The target is the archaeal large ribosomal subunit protein uL29.

Target sequence: MAILHVDEIRDMTAAEREVELEQLETELLNEKAVLAAGGAPENPGRIGELKRTIARVKTIQREEGDFDE

Starting nanobody, numbered sequentially along the chain: QVQLVESGGGLVQAGGSLRLSCAASGSTLINYTTGWYRQAPGKERELVAAIMAPSGKPYYADSVKGRFTISRDNAKNTVYLQMNSLKPEDTAVYYCAARLEVFSPTYWGQGTQVTVSS

The predicted pose of the binder on its target:
């Protein structure tokens, strides 16, 4: 399930969505680094939740036209 | 728990400058994504600037790019917003915010009023 609600993401400004996305991607990178070093994930399924949330933010960015200048 | 206290707001003429400070206590800000939001009367709160943790990478709303600069002083546990070339439309209550992770609670300061007269 999405960790961040669709309505919340749509109500963000383009700058807010960009900040959310950067933080999500940083968190995903950190989770993958722990796994690659042989550690156990702190919260099972977190990588999947982060991936799904990232995809949802990117979809809304395109729908809202964040990249149209 | 993080406690945030803003300061530096005030009345300034258009074209002027102000520097806002957000002093944190309870935890060091180095691992928190911190930022400034503003809310004008009758409008929704909006992001003005953020500084990402731990990289320190800044992000700005399009409306303030080139005029505002966010920075962090880790030794003072304080985040700053330098506001130059102020316009009447920058008039708002400015709030400092800090968050450890996307799904963690956001901690908010009490806000500081910035009024830009024409």
């Amino acid at each position: 399930m999405a960790i961040l609600h669709v309505d919340e993401i749509r109500d963000m400004t383009a700058a807010e969505r960009e900040v959310e996305l950067e933080q999500l991607e940083t968190e995903l990178l950190n989770e993958k680094a722990v796994l690659a070093a042989g550690g156990a994930p702190e919260n099972p399924g977190r990588i999947g939740e982060l991936k799904r949330t990232i995809a949802r933010v990117k979809t809304i960015q395109r729908e809202e036209g964040d990249f149209d200048e | 728990q993080v406690q945030l206290v803003e300061s530096g707001g005030g009345l300034v003429q258009a074209g002027g400058s102000l520097r806002l400070s957000c002093a944190a206590s309870g935890s060091t800000l180095i691992n928190y994504t911190t930022g400034w939001y503003r809310q004008a009367p009758g409008k929704e709160r909006e992001l003005v600037a953020a500084i990402m943790a731990p990289s320190g990478k800044p992000y700005y709303a399009d409306s303030v790019k080139g005029r505002f600069t966010i920075s962090r002083d880790n030794a003072k546990n304080t985040v700053y917003l330098q506001m130059n070339s102020l316009k009447p439309e920058d008039t708002a209550v400015y709030y400092c915010a800090a968050r450890l992770e996307v799904f963690s609670p956001t901690y908010w300061g009490q806000g500081t009023q910035v009024t830009v007269s024409s």

All structures and mutation effects here come from computational prediction, not measurement.

Is L100T bad news for predicted binding? L100, in the binder's CDR3, hydrogen-bonds through its backbone to target Q23.

Result: No, it is neutral news. The starting sequence remains the working design, which changes only when a candidate beats it. T100 keeps the bond, presumably because threonine offers the same backbone.

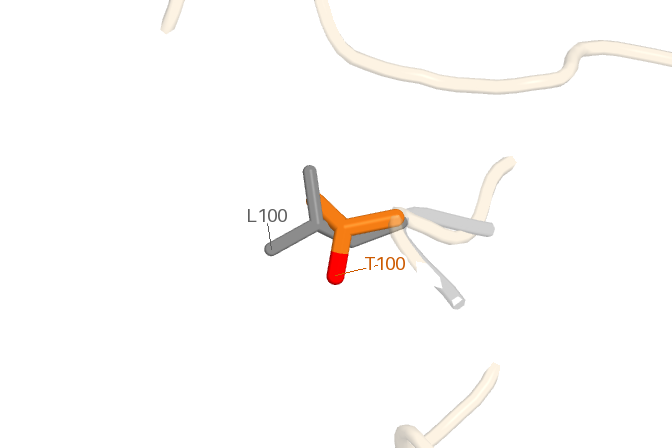
L100T, with no target residue near enough to draw; close-ups show old side chains gray, new ones orange and target residues blue. The close-ups each come from a single predicted structure, whose polar contacts are dashed; a bond that most other predictions lack is treated as absent in the text.

Can a candidate with M52F and V102P out-bind the working design? M52, in CDR2, rests against target V19, E22 and Q23. V102, in CDR3, touches target Q23, L24 and E27, with a backbone hydrogen bond to E27.

Result: No, it is predicted to fall far short. No reliable pose emerges. Proline cannot donate a backbone hydrogen bond and phenylalanine is bulky, so either could be responsible.

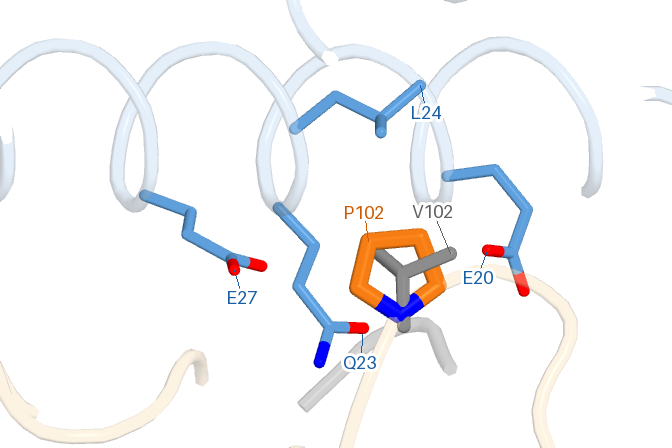
V102P beside target E20, Q23, L24 and E27.

If we introduce T33N, does predicted binding go down? T33, in CDR1, only grazes target Q23.

Result: No, it holds steady. N33 lies against Q23 and hydrogen-bonds to it, but perhaps that bond merely replaces one with water.

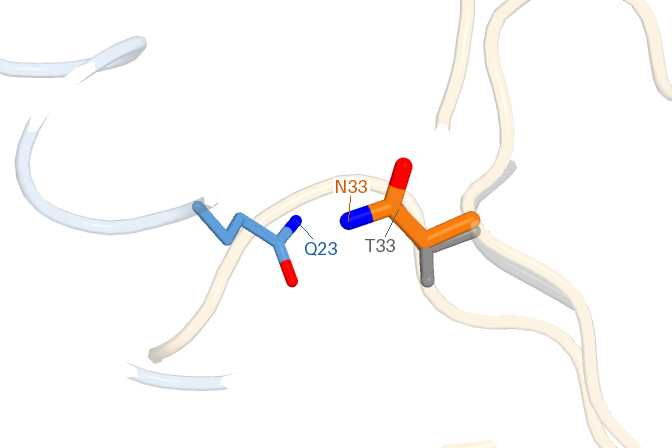
T33N beside target Q23.

Which is predicted to bind more tightly, the working design or a candidate with A50P and Y59D? In CDR2, A50 touches target V19, while Y59 covers target E18, V19 and E22 and hydrogen-bonds to E22.

Result: The working design, by far. The candidate cannot be placed with confidence. Proline may distort the strand, or the short aspartate may bring charge without useful packing.

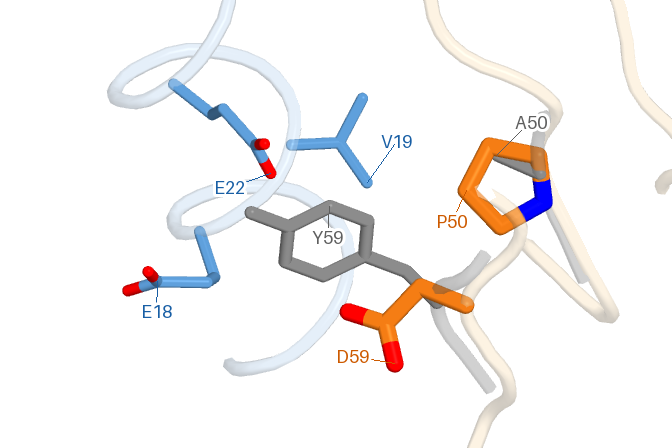
Y59D and A50P with target E18, V19 and E22.

With M52I and F103L, would the complex be more or less stable? M52 spans target V19, E22 and Q23; F103, in CDR3, leans on target I3 and T53.

Result: Much less stable, by prediction. The model finds no convincing arrangement. Both mutations preserve hydrophobicity, so altered shape may matter, but neither can be blamed individually.

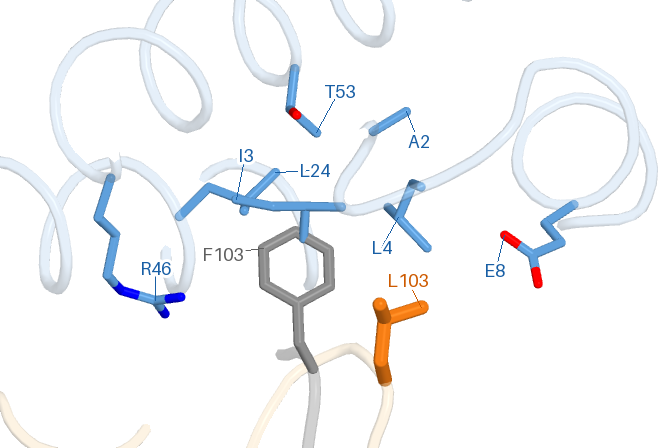
F103L among target residues including I3, L24 and T53.

Does M52E alone spell trouble for predicted binding? The methionine sits against V19, E22 and Q23 on the target helix.

Result: Yes, binding is expected to suffer greatly. The pose becomes uncertain, probably because a carboxylate is unwelcome against hydrophobic V19 and beside acidic E22.

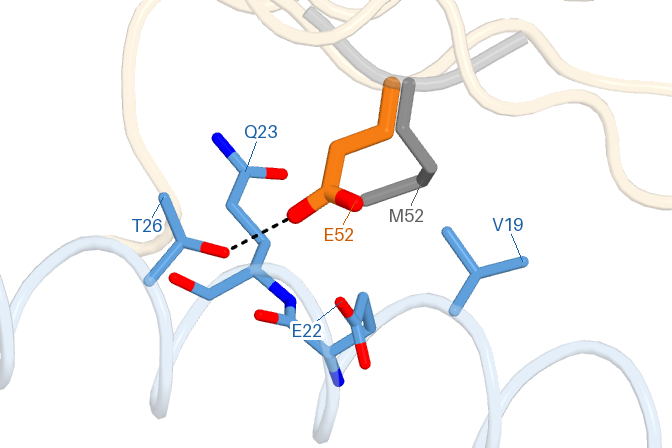
M52E with target V19, E22, Q23 and T26.

Can A50N out-bind the working design? The alanine's methyl group meets target V19.

Result: No, it falls short in the prediction. N50 still touches V19, but binder L100 loses its bond to target Q23. A larger, polar group may nudge the partners out of register.

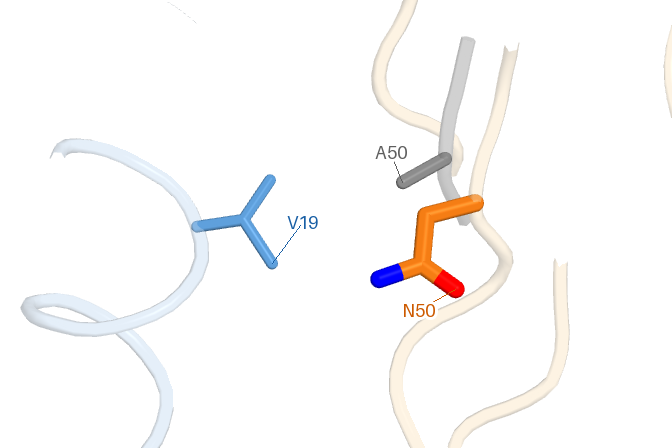
A50N next to target V19.

If we make Y59E, does predicted binding drop? The tyrosine lies over target E18, V19 and E22, hydrogen-bonding to the last.

Result: No, it rises, and Y59E joins the working design. E59 keeps contact with V19 but sits near the like charges of E18 and E22, and binder A50 leaves V19. Meanwhile binder K57 gains a salt bridge to target E22, which may outweigh the repulsion.

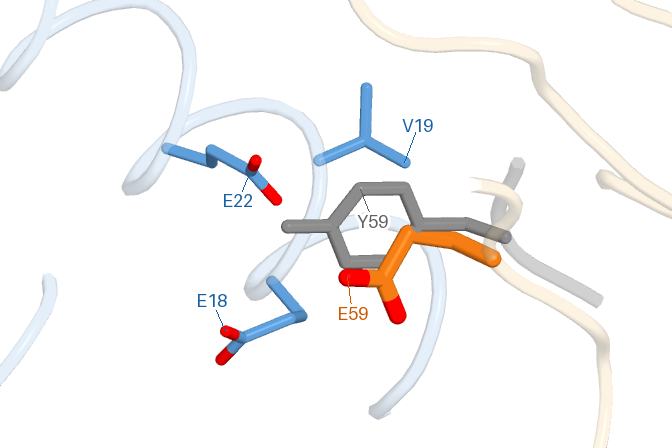
Y59E facing target E18, V19 and E22.

Which should bind more tightly, an S55R candidate or the working design? S55, in CDR2, has no lasting contact with the target.

Result: The working design is predicted to. R55 finds no steady partner either, and binder M52 loses touch with target Q23. Positive charge near an acidic helix is apparently not enough.

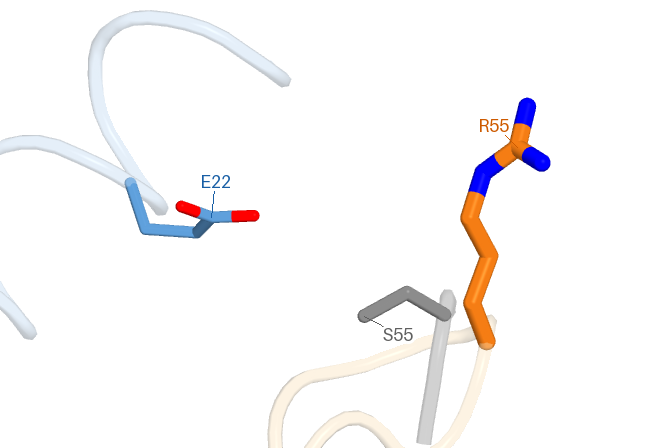
S55R near target E22.

Would M52H with F103I make the complex more or less stable? M52 contacts target V19, E22 and Q23, and F103 now rests on target A2, I3 and L24.

Result: The prediction is far less stable. No dependable pose appears. A polar ring may suit the methionine's site poorly, though the paired mutations leave the cause open.

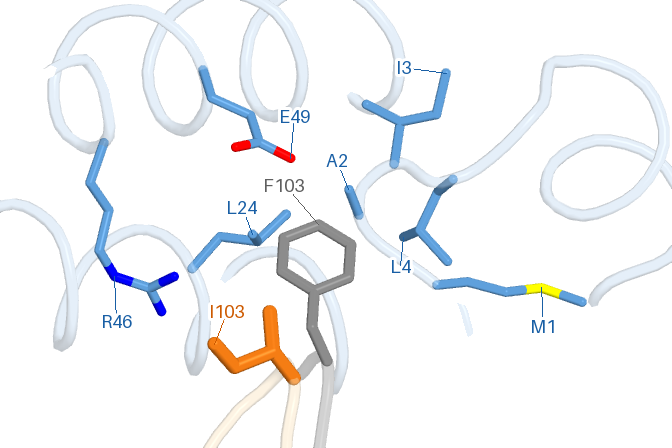
F103I, laid onto the earlier design's pose, near target A2, I3 and L24.

Is R99E bad for predicted binding? R99, in CDR3, forms a salt bridge with target E20 and a hydrogen bond with target Q23.

Result: Yes, very bad. The model cannot settle on a complex, most likely because reversing the charge turns attraction to E20 into repulsion.

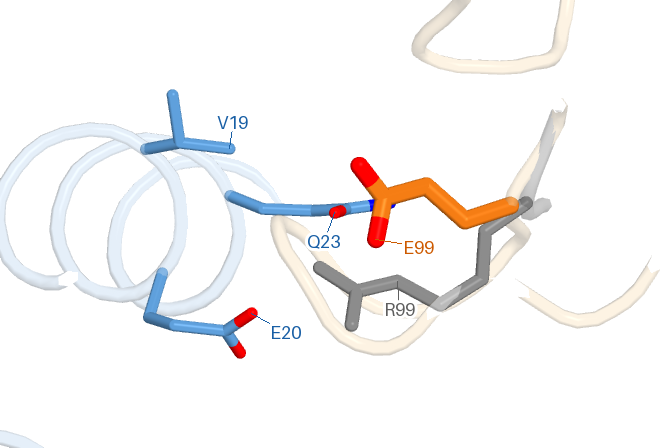
R99E, laid onto the earlier design's pose, with target V19, E20 and Q23.

Can M52Y beat the working design? Again the residue replaced is the methionine against target V19, E22 and Q23.

Result: No, predicted binding is far weaker. Y52 touches V19 and E22 and hydrogen-bonds to the backbone of target E18, but the Q23 contact and binder K57's salt bridge disappear. The ring seems too bulky here.

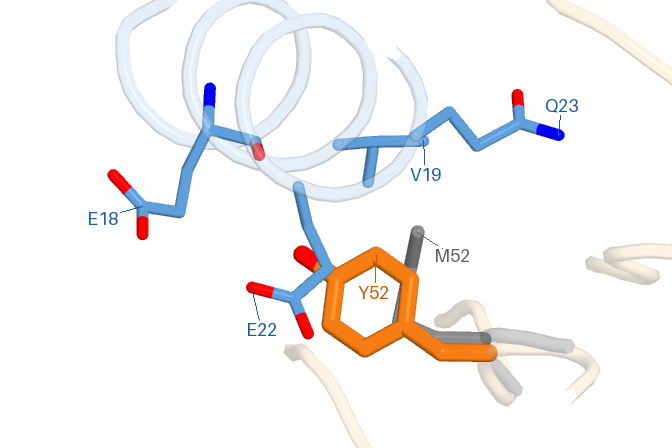
M52Y with target E18, V19, E22 and Q23.

If we combine T33S and L100A, does predicted binding go down? T33 brushes target V19 and Q23, and L100's backbone bonds to Q23.

Result: Yes, it drops. S33 hydrogen-bonds to Q23 and A100 keeps the backbone bond, so the contacts do not explain the loss.

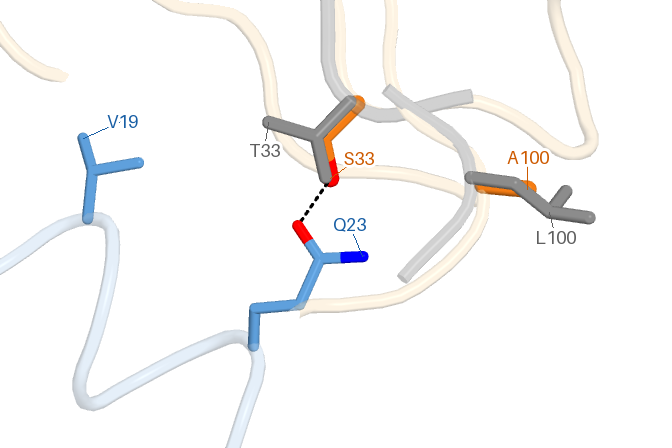
T33S and L100A with target V19 and Q23.

Which has the tighter predicted grip, the working design or a candidate with K57R and F103L? K57, in CDR2, pairs with target E22; F103 touches target A2, I3 and L24.

Result: Neither; they look equivalent. R57 bridges both target E18 and E22, and binder S55 bonds to E22. However, L103 keeps only I3, and binder E101 loses its salt bridge to target R46. Gains and losses may cancel.

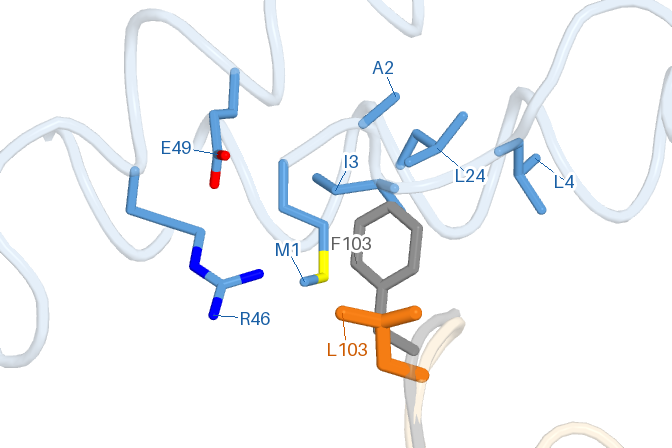
F103L near target A2, I3, L24 and R46.

Would S55R with F103Y leave the complex more or less stable? S55 lacks a steady partner, while F103 lies against target A2, I3 and L24.

Result: Less stable, the model predicts. Y103 touches target M1, A2 and I3 and hydrogen-bonds to target T53, while R55 stays unpaired. S55R was unfavorable alone, so it may account for the drop.

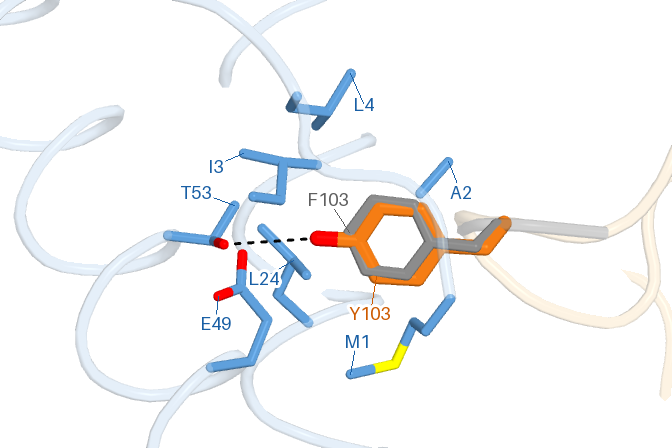
F103Y near target M1, A2, I3 and T53.

Are L100S and V102H bad news for predicted binding? L100's backbone bonds to target Q23. V102 touches target L4, Q23 and L24, and its backbone bonds to target E27.

Result: Yes, binding is expected to suffer. Both backbone bonds persist and H102 adds hydrogen bonds to target E20 and E27, but binder F103 slips off target A2 and L24. The new polar contacts may not repay the disturbed hydrophobic packing.

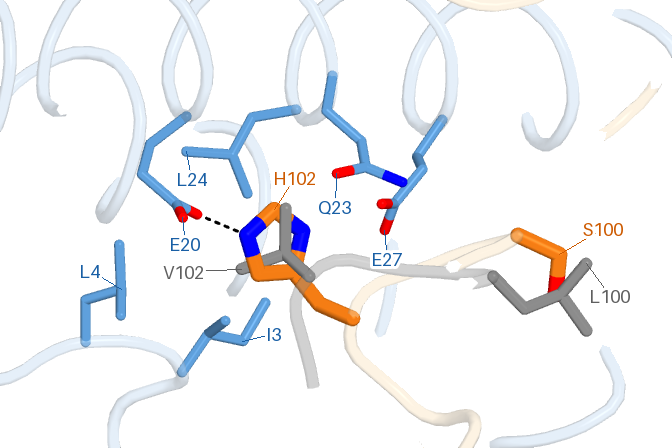
V102H and L100S with target residues including E20, Q23, L24 and E27.

Can K57R with E59I out-bind the working design? K57 bridges to target E22, while E59 touches target V19 close to acidic E18 and E22.

Result: Yes, the prediction says it can, and both mutations are kept. R57 bridges E18 and E22, binder S55 bonds to E22, and I59 nestles against target A15, E18 and V19. Trading repulsion for hydrophobic contact plausibly helps, though neither mutation is tested alone.

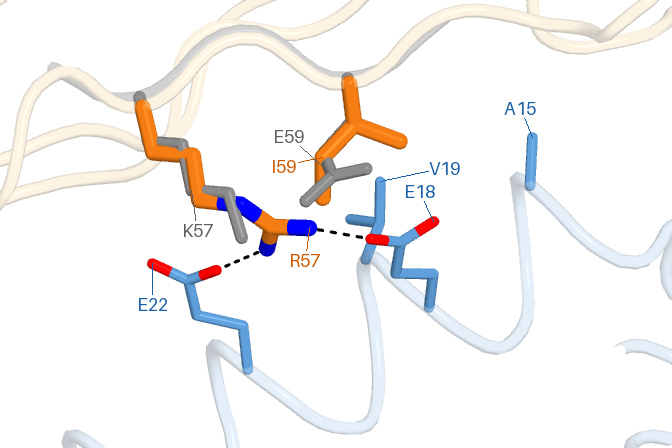
E59I and K57R with target A15, E18, V19 and E22.

If we introduce M52I and R57K, does predicted binding fall? M52 touches target V19, E22 and Q23; R57 pairs with target E18 and E22.

Result: No, it holds steady, and the working design stands. I52 keeps V19 and E22, and K57 bridges only E22. Isoleucine is thus tolerated here, so its earlier failure may reflect the accompanying F103L or the different neighboring residues.

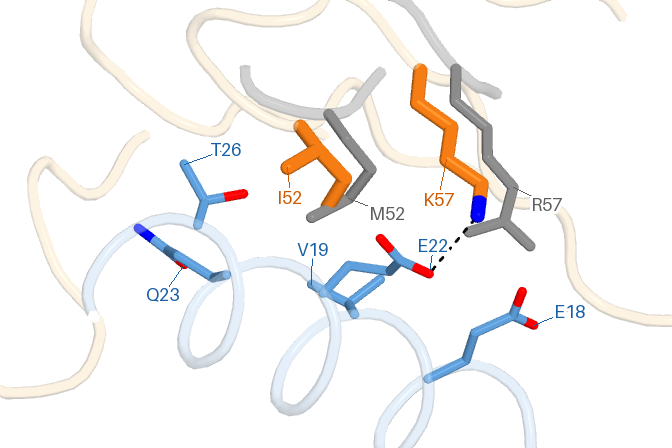
M52I and R57K with target E18, V19, E22 and Q23.

Which is predicted to bind more tightly, the working design or a candidate with A53V and F103I? Binder A53, in CDR2, just brushes target T26, and F103 rests on target A2, I3 and L4.

Result: The candidate, and both mutations are kept. V53 still only brushes T26, and I103 has no steady contact, while binder V102 gains target I3 and loses its packing against E27. The contacts offer no clear explanation, and neither mutation can take sole credit.

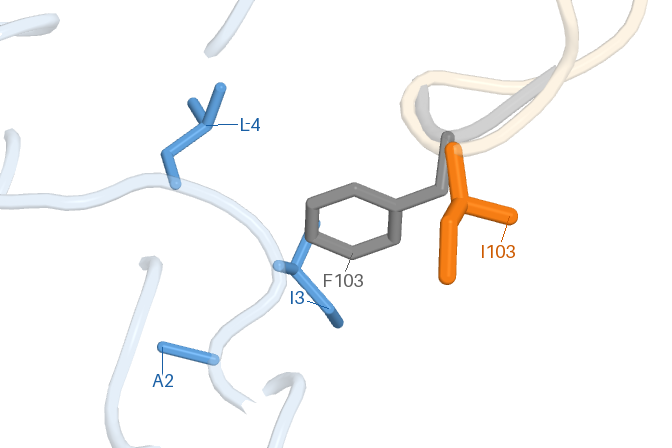
F103I near target A2, I3 and L4.

This is the best design overall. It differs from the start by A53V, K57R, Y59I and F103I, and is predicted to bind far better, with a confidently modelled interface.

Final sequence: QVQLVESGGGLVQAGGSLRLSCAASGSTLINYTTGWYRQAPGKERELVAAIMVPSGRPIYADSVKGRFTISRDNAKNTVYLQMNSLKPEDTAVYYCAARLEVISPTYWGQGTQVTVSS

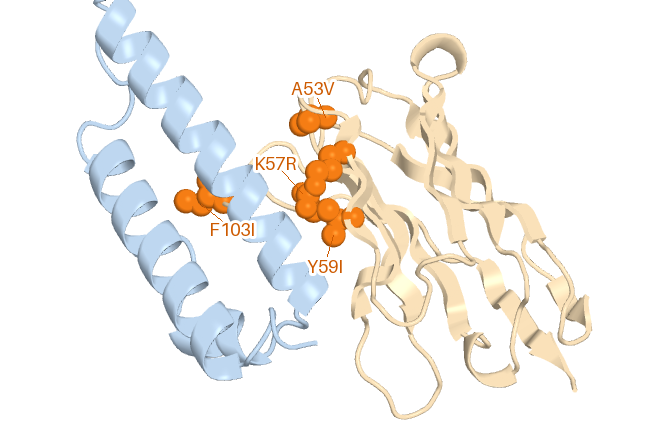
The final complex, with the target pale blue, the binder pale orange and the mutated side chains as orange spheres.

So what does this target want? The predictions favor a binder that follows the helix from target A15 to E27, covering its hydrophobic spots and pairing with its glutamates. Binder L47, in the framework, meets target A15 and E16. Around target V19, the model favors aliphatic side chains: isoleucine at binder position 59, and methionine, or in one setting isoleucine, at 52. It also favors well-placed positive charge, with binder R99 facing target E20 and arginine or lysine at 57 facing E22.

Target Q23 takes hydrogen bonds from binder T33, R99 and the backbone of L100. Binder V102 covers target I3, L4 and L24 while its backbone bonds to E27, and binder E101 pairs with target R46. Position 103 need not be aromatic.

The predictions argue against glutamate at 52 or 99, a ring at 52, asparagine at 50 and arginine at 55. Proline at 50 or 102 and histidine at 102 are suspect too, though each is tried only alongside another mutation. An extra hydrogen bond does not by itself promise better predicted binding.